# Fitting a nanobody to an IS630 family transposase

The site on this IS630 family transposase, from the Terrabacteria group, posed a mixed chemical problem. Its strands displayed phenylalanines and leucines among arginines and lysines, so a binder had to cover greasy side chains while accommodating their charged neighbours.

Target sequence: MEFFNLKTKQKVQIPDSELKKRRSVRTTSGGKRQERYAAIAVVHEGGKPLQLFKFINKETFDSLDVPETN

Starting nanobody: QVQLQESGGGLVQPGGSLRLSCAASGYTFGFDFMNWVRQAPGEGREWVSGILWDTNETYYADSVKGRFTIARDNVKNTLYLLMDSLKSDDTAVYYCARGDGGTIDLGEFDYWGQGTQVTVSS

In silico complex, binder last:
């Protein structure tokens, strides 16, 4: 999966097997359901972890066989 | 219906400051990548800054780093761009936009405001 490193301003290819995934599901004060889904990659820059993310649709989220994180 | 509306643009002198605001209606910001994008006359759109709303992580184009500050207010559901040390080449229409994350490819941004004009002129 292709990610963009917002700090280096460069594209990065990460194998799908190395990803994590995240969901956010909330109900607003107006009673509307809001859902967001992301694929997450971790790269290391100077020994420090840097988290990369990409918002994805629910179908892609469900099809990814990777750990879910908070 | 998600609607984004920018405000706070105007005419300033070089070295001046402005604060732009972007309010949302029909949507409450949460796990979102929110951005400022600008378009100078006769030029393409240029990504300026972005914020991951829930973590408050911020990102800047090299051309504005150290001069501009992106900020959010969860209570007011409002995005801000604080612009300091303005230069003539900061003159542009500034847009608030929701990104699809993992890229600053503007074709991947799904909601756009109408824009607010910033003019830096002596």
């Amino acid at each position: 999966m292709e990610f963009f490193n917002l700090k280096t301003k460069q594209k990065v290819q990460i194998p799908d097997s190395e990803l994590k995934k995240r969901r956010s599901v909330r109900t607003t004060s107006g009673g509307k359901r809001q859902e967001r889904y992301a694929a997450i990659a971790v790269v290391h820059e100077g020994g420090k972890p840097l988290q990369l993310f990409k918002f994805i649709n629910k179908e892609t989220f469900d099809s990814l066989d990777v750990p879910e994180t908070n | 219906q998600v609607q984004l509306q920018e405000s706070g643009g105007g005419l300033v002198q070089p070295g001046g400051s402005l604060r732009l605001s972007c309010a949302a209606s029909g949507y409450t910001f949460g796990f979102d990548f929110m951005n400022w994008v600008r378009q100078a006359p006769g030029e393409g759109r240029e990504w300026v800054s972005g914020i991951l709303w829930d973590t408050n992580e911020t990102y800047y184009a090299d051309s504005v780093k150290g001069r501009f500050t992106i900020a959010r207010d969860n209570v007011k559901n409002t995005l801000y761009l604080l612009m300091d040390s303005l230069k003539s080449d900061d003159t542009a229409v500034y847009y608030c936009a929701r990104g699809d994350g993992g890229t600053i490819d503007l074709g991947e941004f799904d909601y756009w405001g109408q824009g607010t004009q910033v003019t830096v002129s002596s």

All structures and outcomes were computed rather than measured, with each substitution's effect inferred from a predicted interface. Numbering runs sequentially along each chain, without an antibody scheme. Every substitution was in the binder, and each candidate was compared with the parent sequence, meaning the best design up to that point.

## Candidate 1: T28M and Y59D

T28M with Y59D gave a poorer predicted binder. In CDR1, T28 had rested against target R26, while Y59 in CDR2 had covered target L6 and K7. The candidate could not be placed reliably. Aspartate is an unpromising partner for leucine, but either substitution could have been responsible.

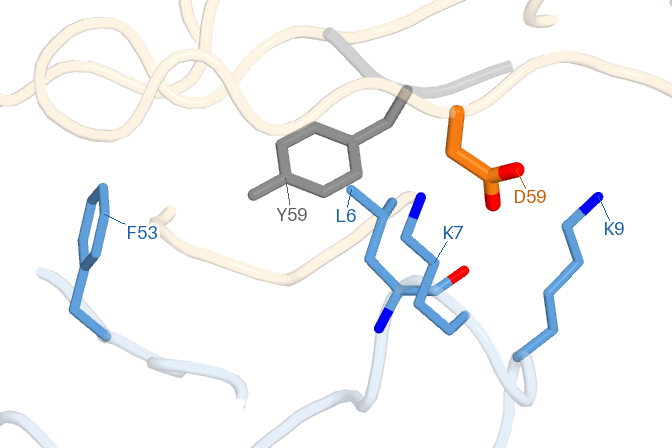
Y59D near target L6, K7, K9 and F53, with the old side chain gray, the new one orange and target residues blue. These views use one predicted model apiece and draw its polar contacts as dashes; a bond that most other predictions lack is treated as absent in the text.

## Candidate 2: G30D and D54R

With G30D and D54R, predicted binding was essentially unchanged, and the parent sequence stayed. Glycine 30 in CDR1 had only grazed target R26, whereas aspartate formed a salt bridge with it and a hydrogen bond to target S24. In CDR2, D54R replaced a salt bridge to target R22 with neighbouring positive charges. The separate effects could not be read from this pair.

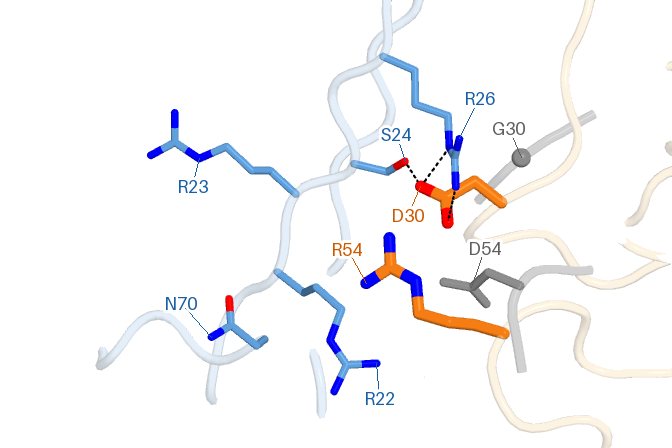
D54R and G30D beside target R22, S24 and R26.

## Candidate 3: G102T and I104V

G102T and I104V, both in CDR3, made a better predicted binder and were carried forward. Threonine kept glycine's main-chain hydrogen bond with target F53, added another to that residue's backbone, and nestled against target L6, L52 and F53. Valine touched target F4 as isoleucine had. The added contacts suggested position 102 as the source of the gain, although it was not isolated.

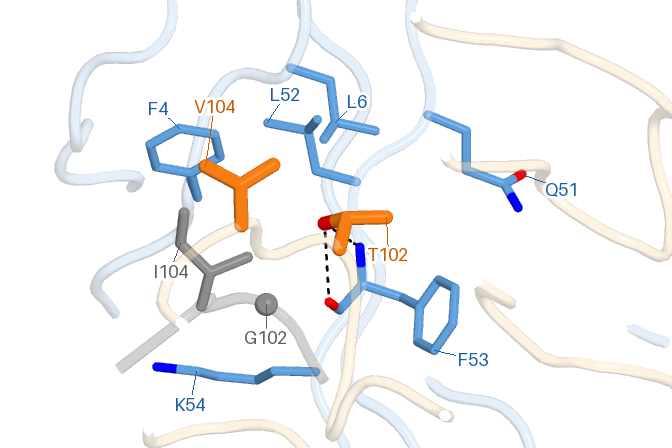
G102T and I104V with target F4, L6, L52 and F53.

## Candidate 4: F31Y and Y59D

Combining F31Y with Y59D produced a much poorer predicted binder. F31 in CDR1 had sat among target R22, I40, F53 and F55, and Y59 against target L6, K7 and L50. No dependable arrangement emerged afterwards. Both substitutions added polarity at largely nonpolar contacts, but Y59D had already appeared in a losing pair, so the cost of the extra hydroxyl remained unknown.

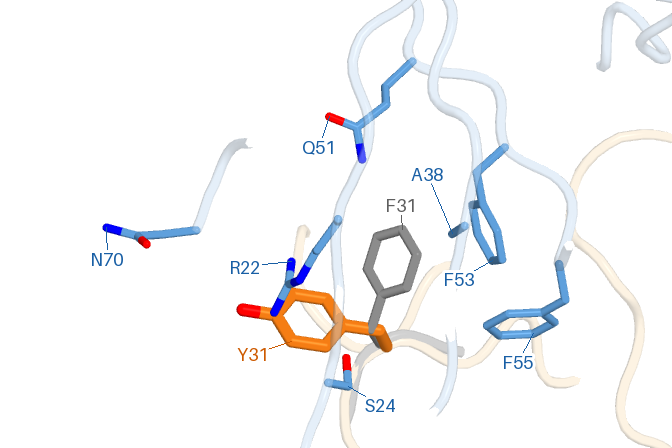
F31Y, overlaid on the parent's pose, among target R22, F53 and F55.

## Candidate 5: L52I and T102G

The candidate carrying L52I and T102G was a far poorer predicted binder, with no trustworthy position on the target. L52 in CDR2 had merely brushed target Q51 and F53. Threonine 102 had supplied packing and an extra hydrogen bond to target F53, making its removal the likelier cause, though isoleucine's branching could also have mattered.

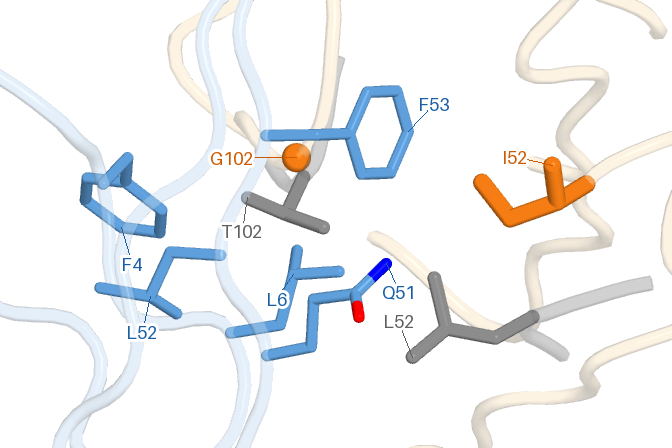
T102G and L52I near target L6, Q51, L52 and F53.

## Candidate 6: D32H

D32H alone made a much poorer predicted binder. This CDR1 aspartate had formed a salt bridge with target R36, and without it the complex became uncertain. Histidine is bulkier and mostly neutral, so it probably could not replace a carboxylate opposite arginine.

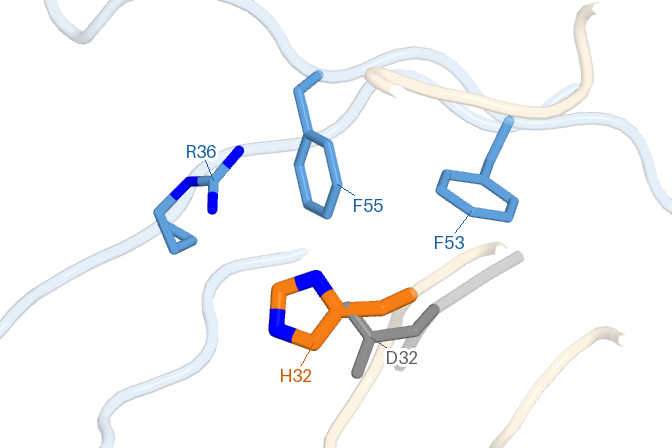
D32H beside target R36, F53 and F55.

## Candidate 7: G30D and T102S

G30D with T102S yielded a better predicted binder, which became the parent sequence. Where glycine had made no lasting contact, D30 hydrogen-bonded to target S24 and paired with target R26 and R36. Serine 102 gave up contact with target L52 but preserved both hydrogen bonds to target F53. An acid among arginines was a plausible benefit, although serine may have contributed too.

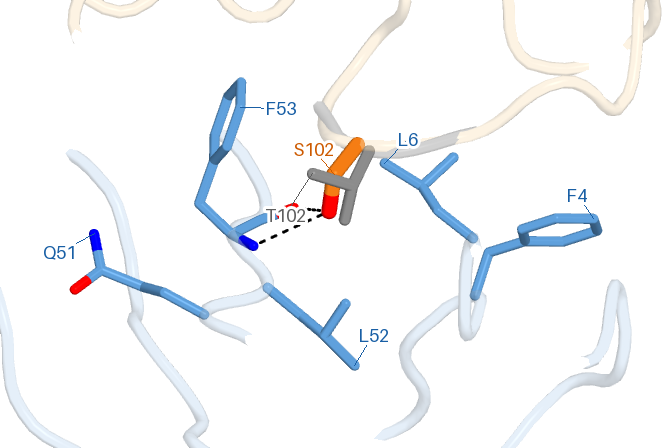
T102S next to target L6, L52 and F53.

## Candidate 8: D105G

D105G left a far poorer predicted binder that had no reliable placement. The CDR3 aspartate had lain against target F4 and formed a salt bridge with target K11. Glycine offered no side chain for either job and may also have loosened the loop.

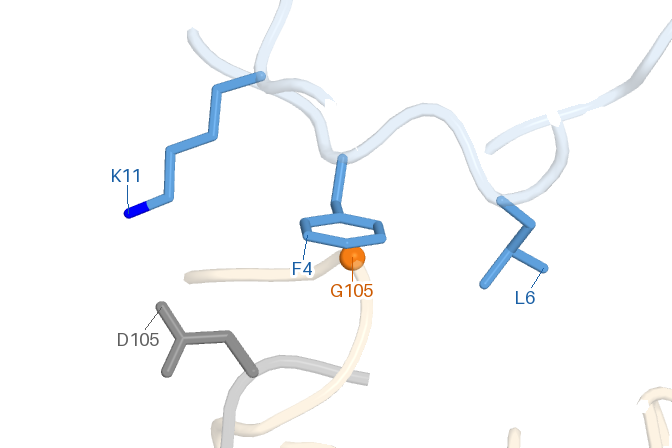
D105G, overlaid on the parent's pose, with target F4, L6 and K11.

## Candidate 9: D32S and T103Q

Together, D32S and T103Q gave a much poorer predicted binder. D32 had paired with target R36, and T103 in CDR3 had touched target F4. The new contacts were too uncertain to read. Losing the charge at 32 would fit the histidine result, although glutamine could have added to the damage.

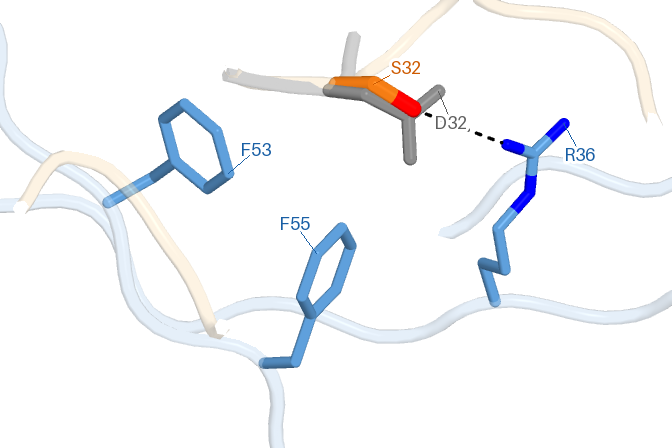
D32S facing target R36, F53 and F55.

## Candidate 10: F31E and R98Y

F31E plus R98Y was a far poorer predicted binder. Glutamate gained a salt bridge to target R22 and a hydrogen bond to target S24, but lost the ring's packing against target A38, F53 and F55. In CDR3, R98Y removed a positive charge near target R36 along with a contact to target F55. The more attractive charge pattern apparently did not repay the lost packing.

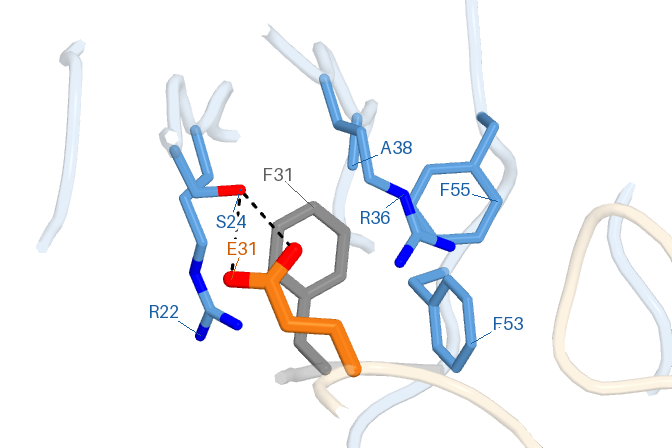
F31E among target R22, S24, A38, F53 and F55.

## Candidate 11: F33T and V104M

F33T and V104M resulted in a much poorer predicted binder whose orientation was unresolved. F33 in CDR1 had spanned target L6 and F53, and V104 had met target F4. Threonine may have been too short, or methionine too long, and the pair could not distinguish these explanations.

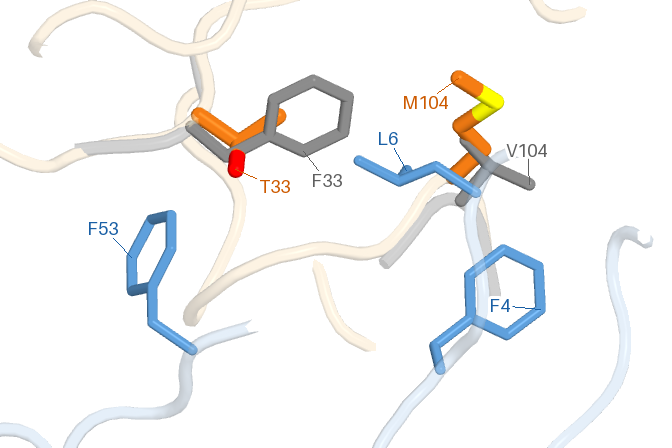
V104M and F33T with target F4, L6 and F53.

## Candidate 12: G26S and S102G

Introducing G26S and S102G made a far poorer predicted binder, with no convincing complex. G26 in CDR1 had only skimmed target T28 and Q34, whereas S102 had touched target L6 and bonded to the backbone of target F53. As in candidate 5, suspicion fell on glycine 102. The starting design had docked with that glycine, however, so the surrounding sequence probably mattered.

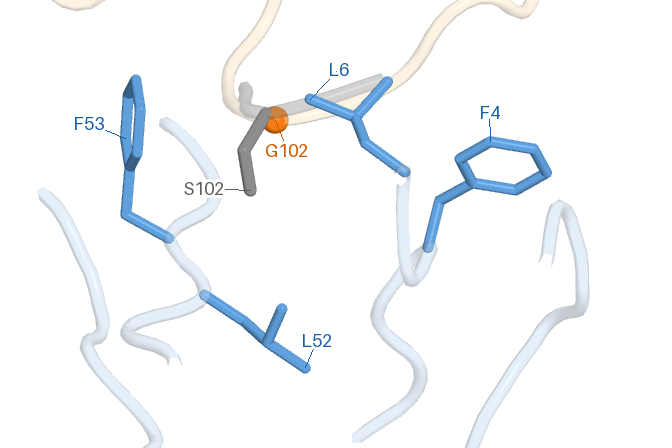
S102G near target F4, L6, L52 and F53.

## Candidate 13: G107S

G107S gave a better predicted binder and was retained. Neither glycine nor serine at this CDR3 position made a persistent contact with the target, so contacts did not explain the gain. Reduced loop flexibility was one possibility.

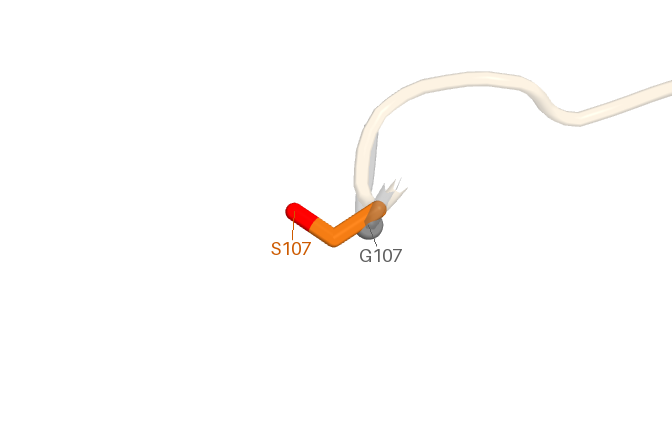
G107S, with no target residue near enough to be drawn.

## Candidate 14: S102Y

With S102Y, the nanobody became a much poorer predicted binder and could no longer be positioned with confidence. Serine had fitted against target L6 and F53, where the two backbones came close enough to hydrogen-bond. Tyrosine's ring was probably too large there, and its hydroxyl too distant to replace serine's.

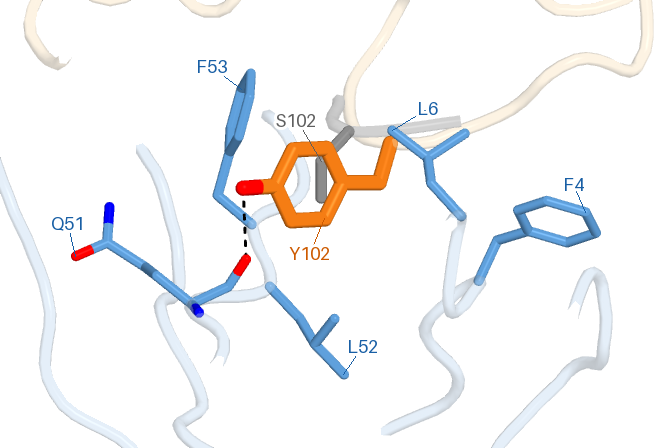
S102Y beside target L6, L52 and F53.

## Candidate 15: D30M and T103Q

Pairing D30M with T103Q produced a far poorer predicted binder. Methionine lay against target R26 but lost aspartate's hydrogen bond to target S24 and its salt bridges to target R26 and R36. Glutamine 103 still touched target F4. The lost polar contacts offered an explanation, but T103Q had also been part of candidate 9 and could not be cleared.

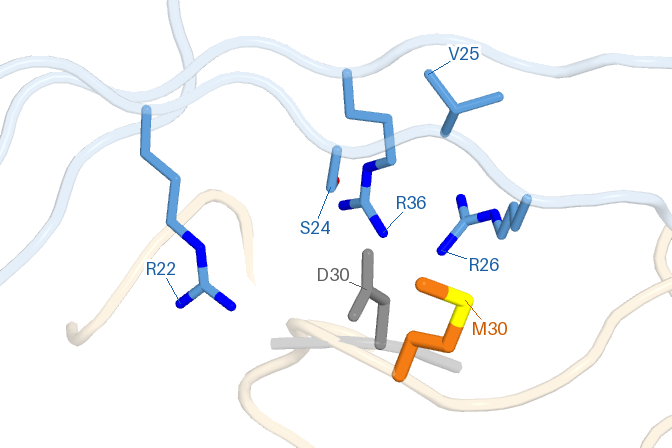
D30M near target S24, R26 and R36.

## Candidate 16: D54R

On its own, D54R made a better predicted binder and joined the parent sequence. It removed a salt bridge to target R22 and placed a positive charge near target R22 and R26, which would normally be unfavorable. Binder F31 gained contact with target R36, but the local contacts did not account for the improvement.

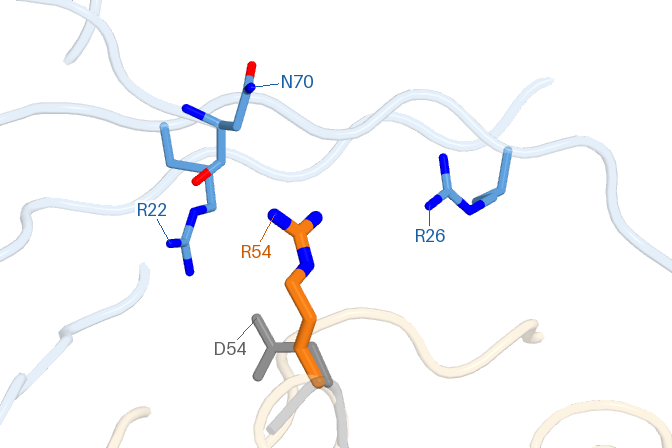
D54R with target R22, R26 and N70.

## Candidate 17: R54Y and D100N

R54Y and D100N together were a much poorer predicted binder. Tyrosine made only glancing contact with target Q51 and F53, in place of arginine's proximity to target R22 and R26. In CDR3, N100 kept the main-chain hydrogen bond with target F55 and added packing there. Binder T28 and D30 lost hydrogen bonds to the target, suggesting an indirect disturbance of CDR1.

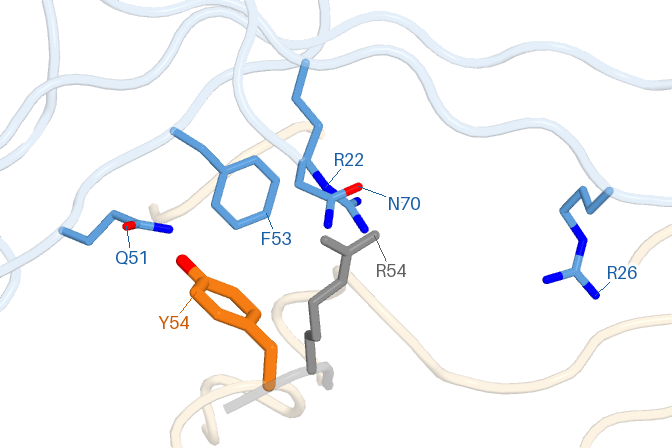
R54Y among target R22, R26, Q51 and F53.

## Candidate 18: E108V

E108V gave a far poorer predicted binder with no credible docking arrangement. This CDR3 glutamate had formed a salt bridge with target K11, which valine could not supply. Taken with D105G, the result suggested that both acids near that lysine mattered.

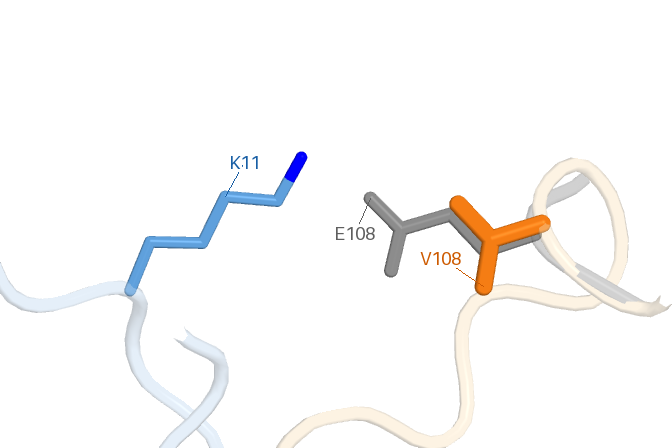
E108V, overlaid on the parent's pose, opposite target K11.

## Candidate 19: Y27S

Y27S led to a much poorer predicted binder. The CDR1 tyrosine had lain along target Q34 and R36 and hydrogen-bonded to the latter, while serine made no sustained contact. Binder T28 also lost its backbone hydrogen bonds to both residues, so the ring probably helped seat the neighbouring main chain.

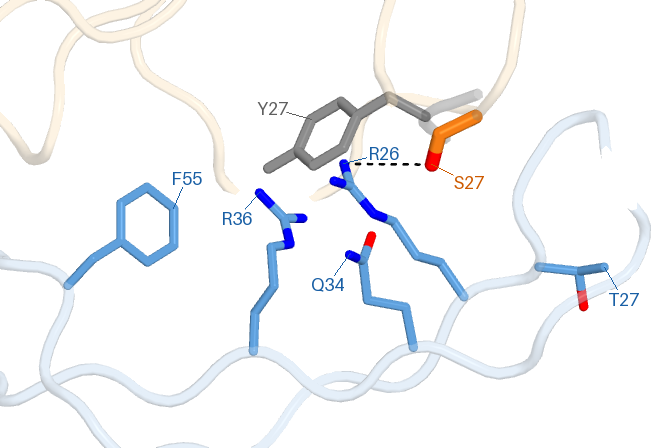
Y27S near target R26, Q34 and R36.

## The final design

Candidate 16 was the best overall and a far better predicted binder than the start, from which it differed by G30D, D54R, G102S, I104V and G107S.

Final sequence: QVQLQESGGGLVQPGGSLRLSCAASGYTFDFDFMNWVRQAPGEGREWVSGILWRTNETYYADSVKGRFTIARDNVKNTLYLLMDSLKSDDTAVYYCARGDGSTVDLSEFDYWGQGTQVTVSS

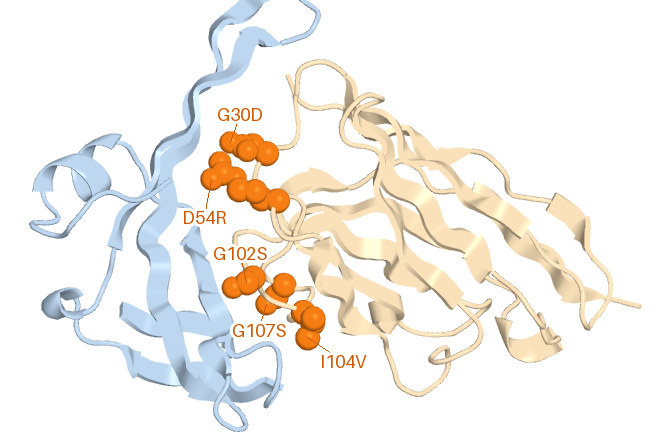
The whole final complex, with the target pale blue, the binder pale orange and side chains that differ from the start as orange spheres.

## What this target wants from a binder

The predictions favored aromatic packing supported by well-placed acids. Binder Y27 lay against target Q34 and R36, while binder F31 and F33 covered the nonpolar patch around target F53. Binder D32 paired with target R36, D105 and E108 with target K11, and D30 with target R26. Single substitutions supported Y27, D32, D105 and E108, whereas the evidence for D30, F31, F33 and Y59 came from pairs.

In CDR3, binder positions 100 and 102 bonded to the backbone of a target strand, and T103 and V104 met target F4. A small hydroxyl-bearing side chain, serine or threonine, was favored at 102. Binder S107 and R54 were also preferred, for reasons the contacts left open.

The predictions argued against removing the acids at 30, 32, 105 or 108, trading interface rings for small or charged groups, and putting glycine or a bulky ring at 102. Charge pairing alone was an incomplete guide, since arginine outperformed a salt-bridging aspartate at position 54.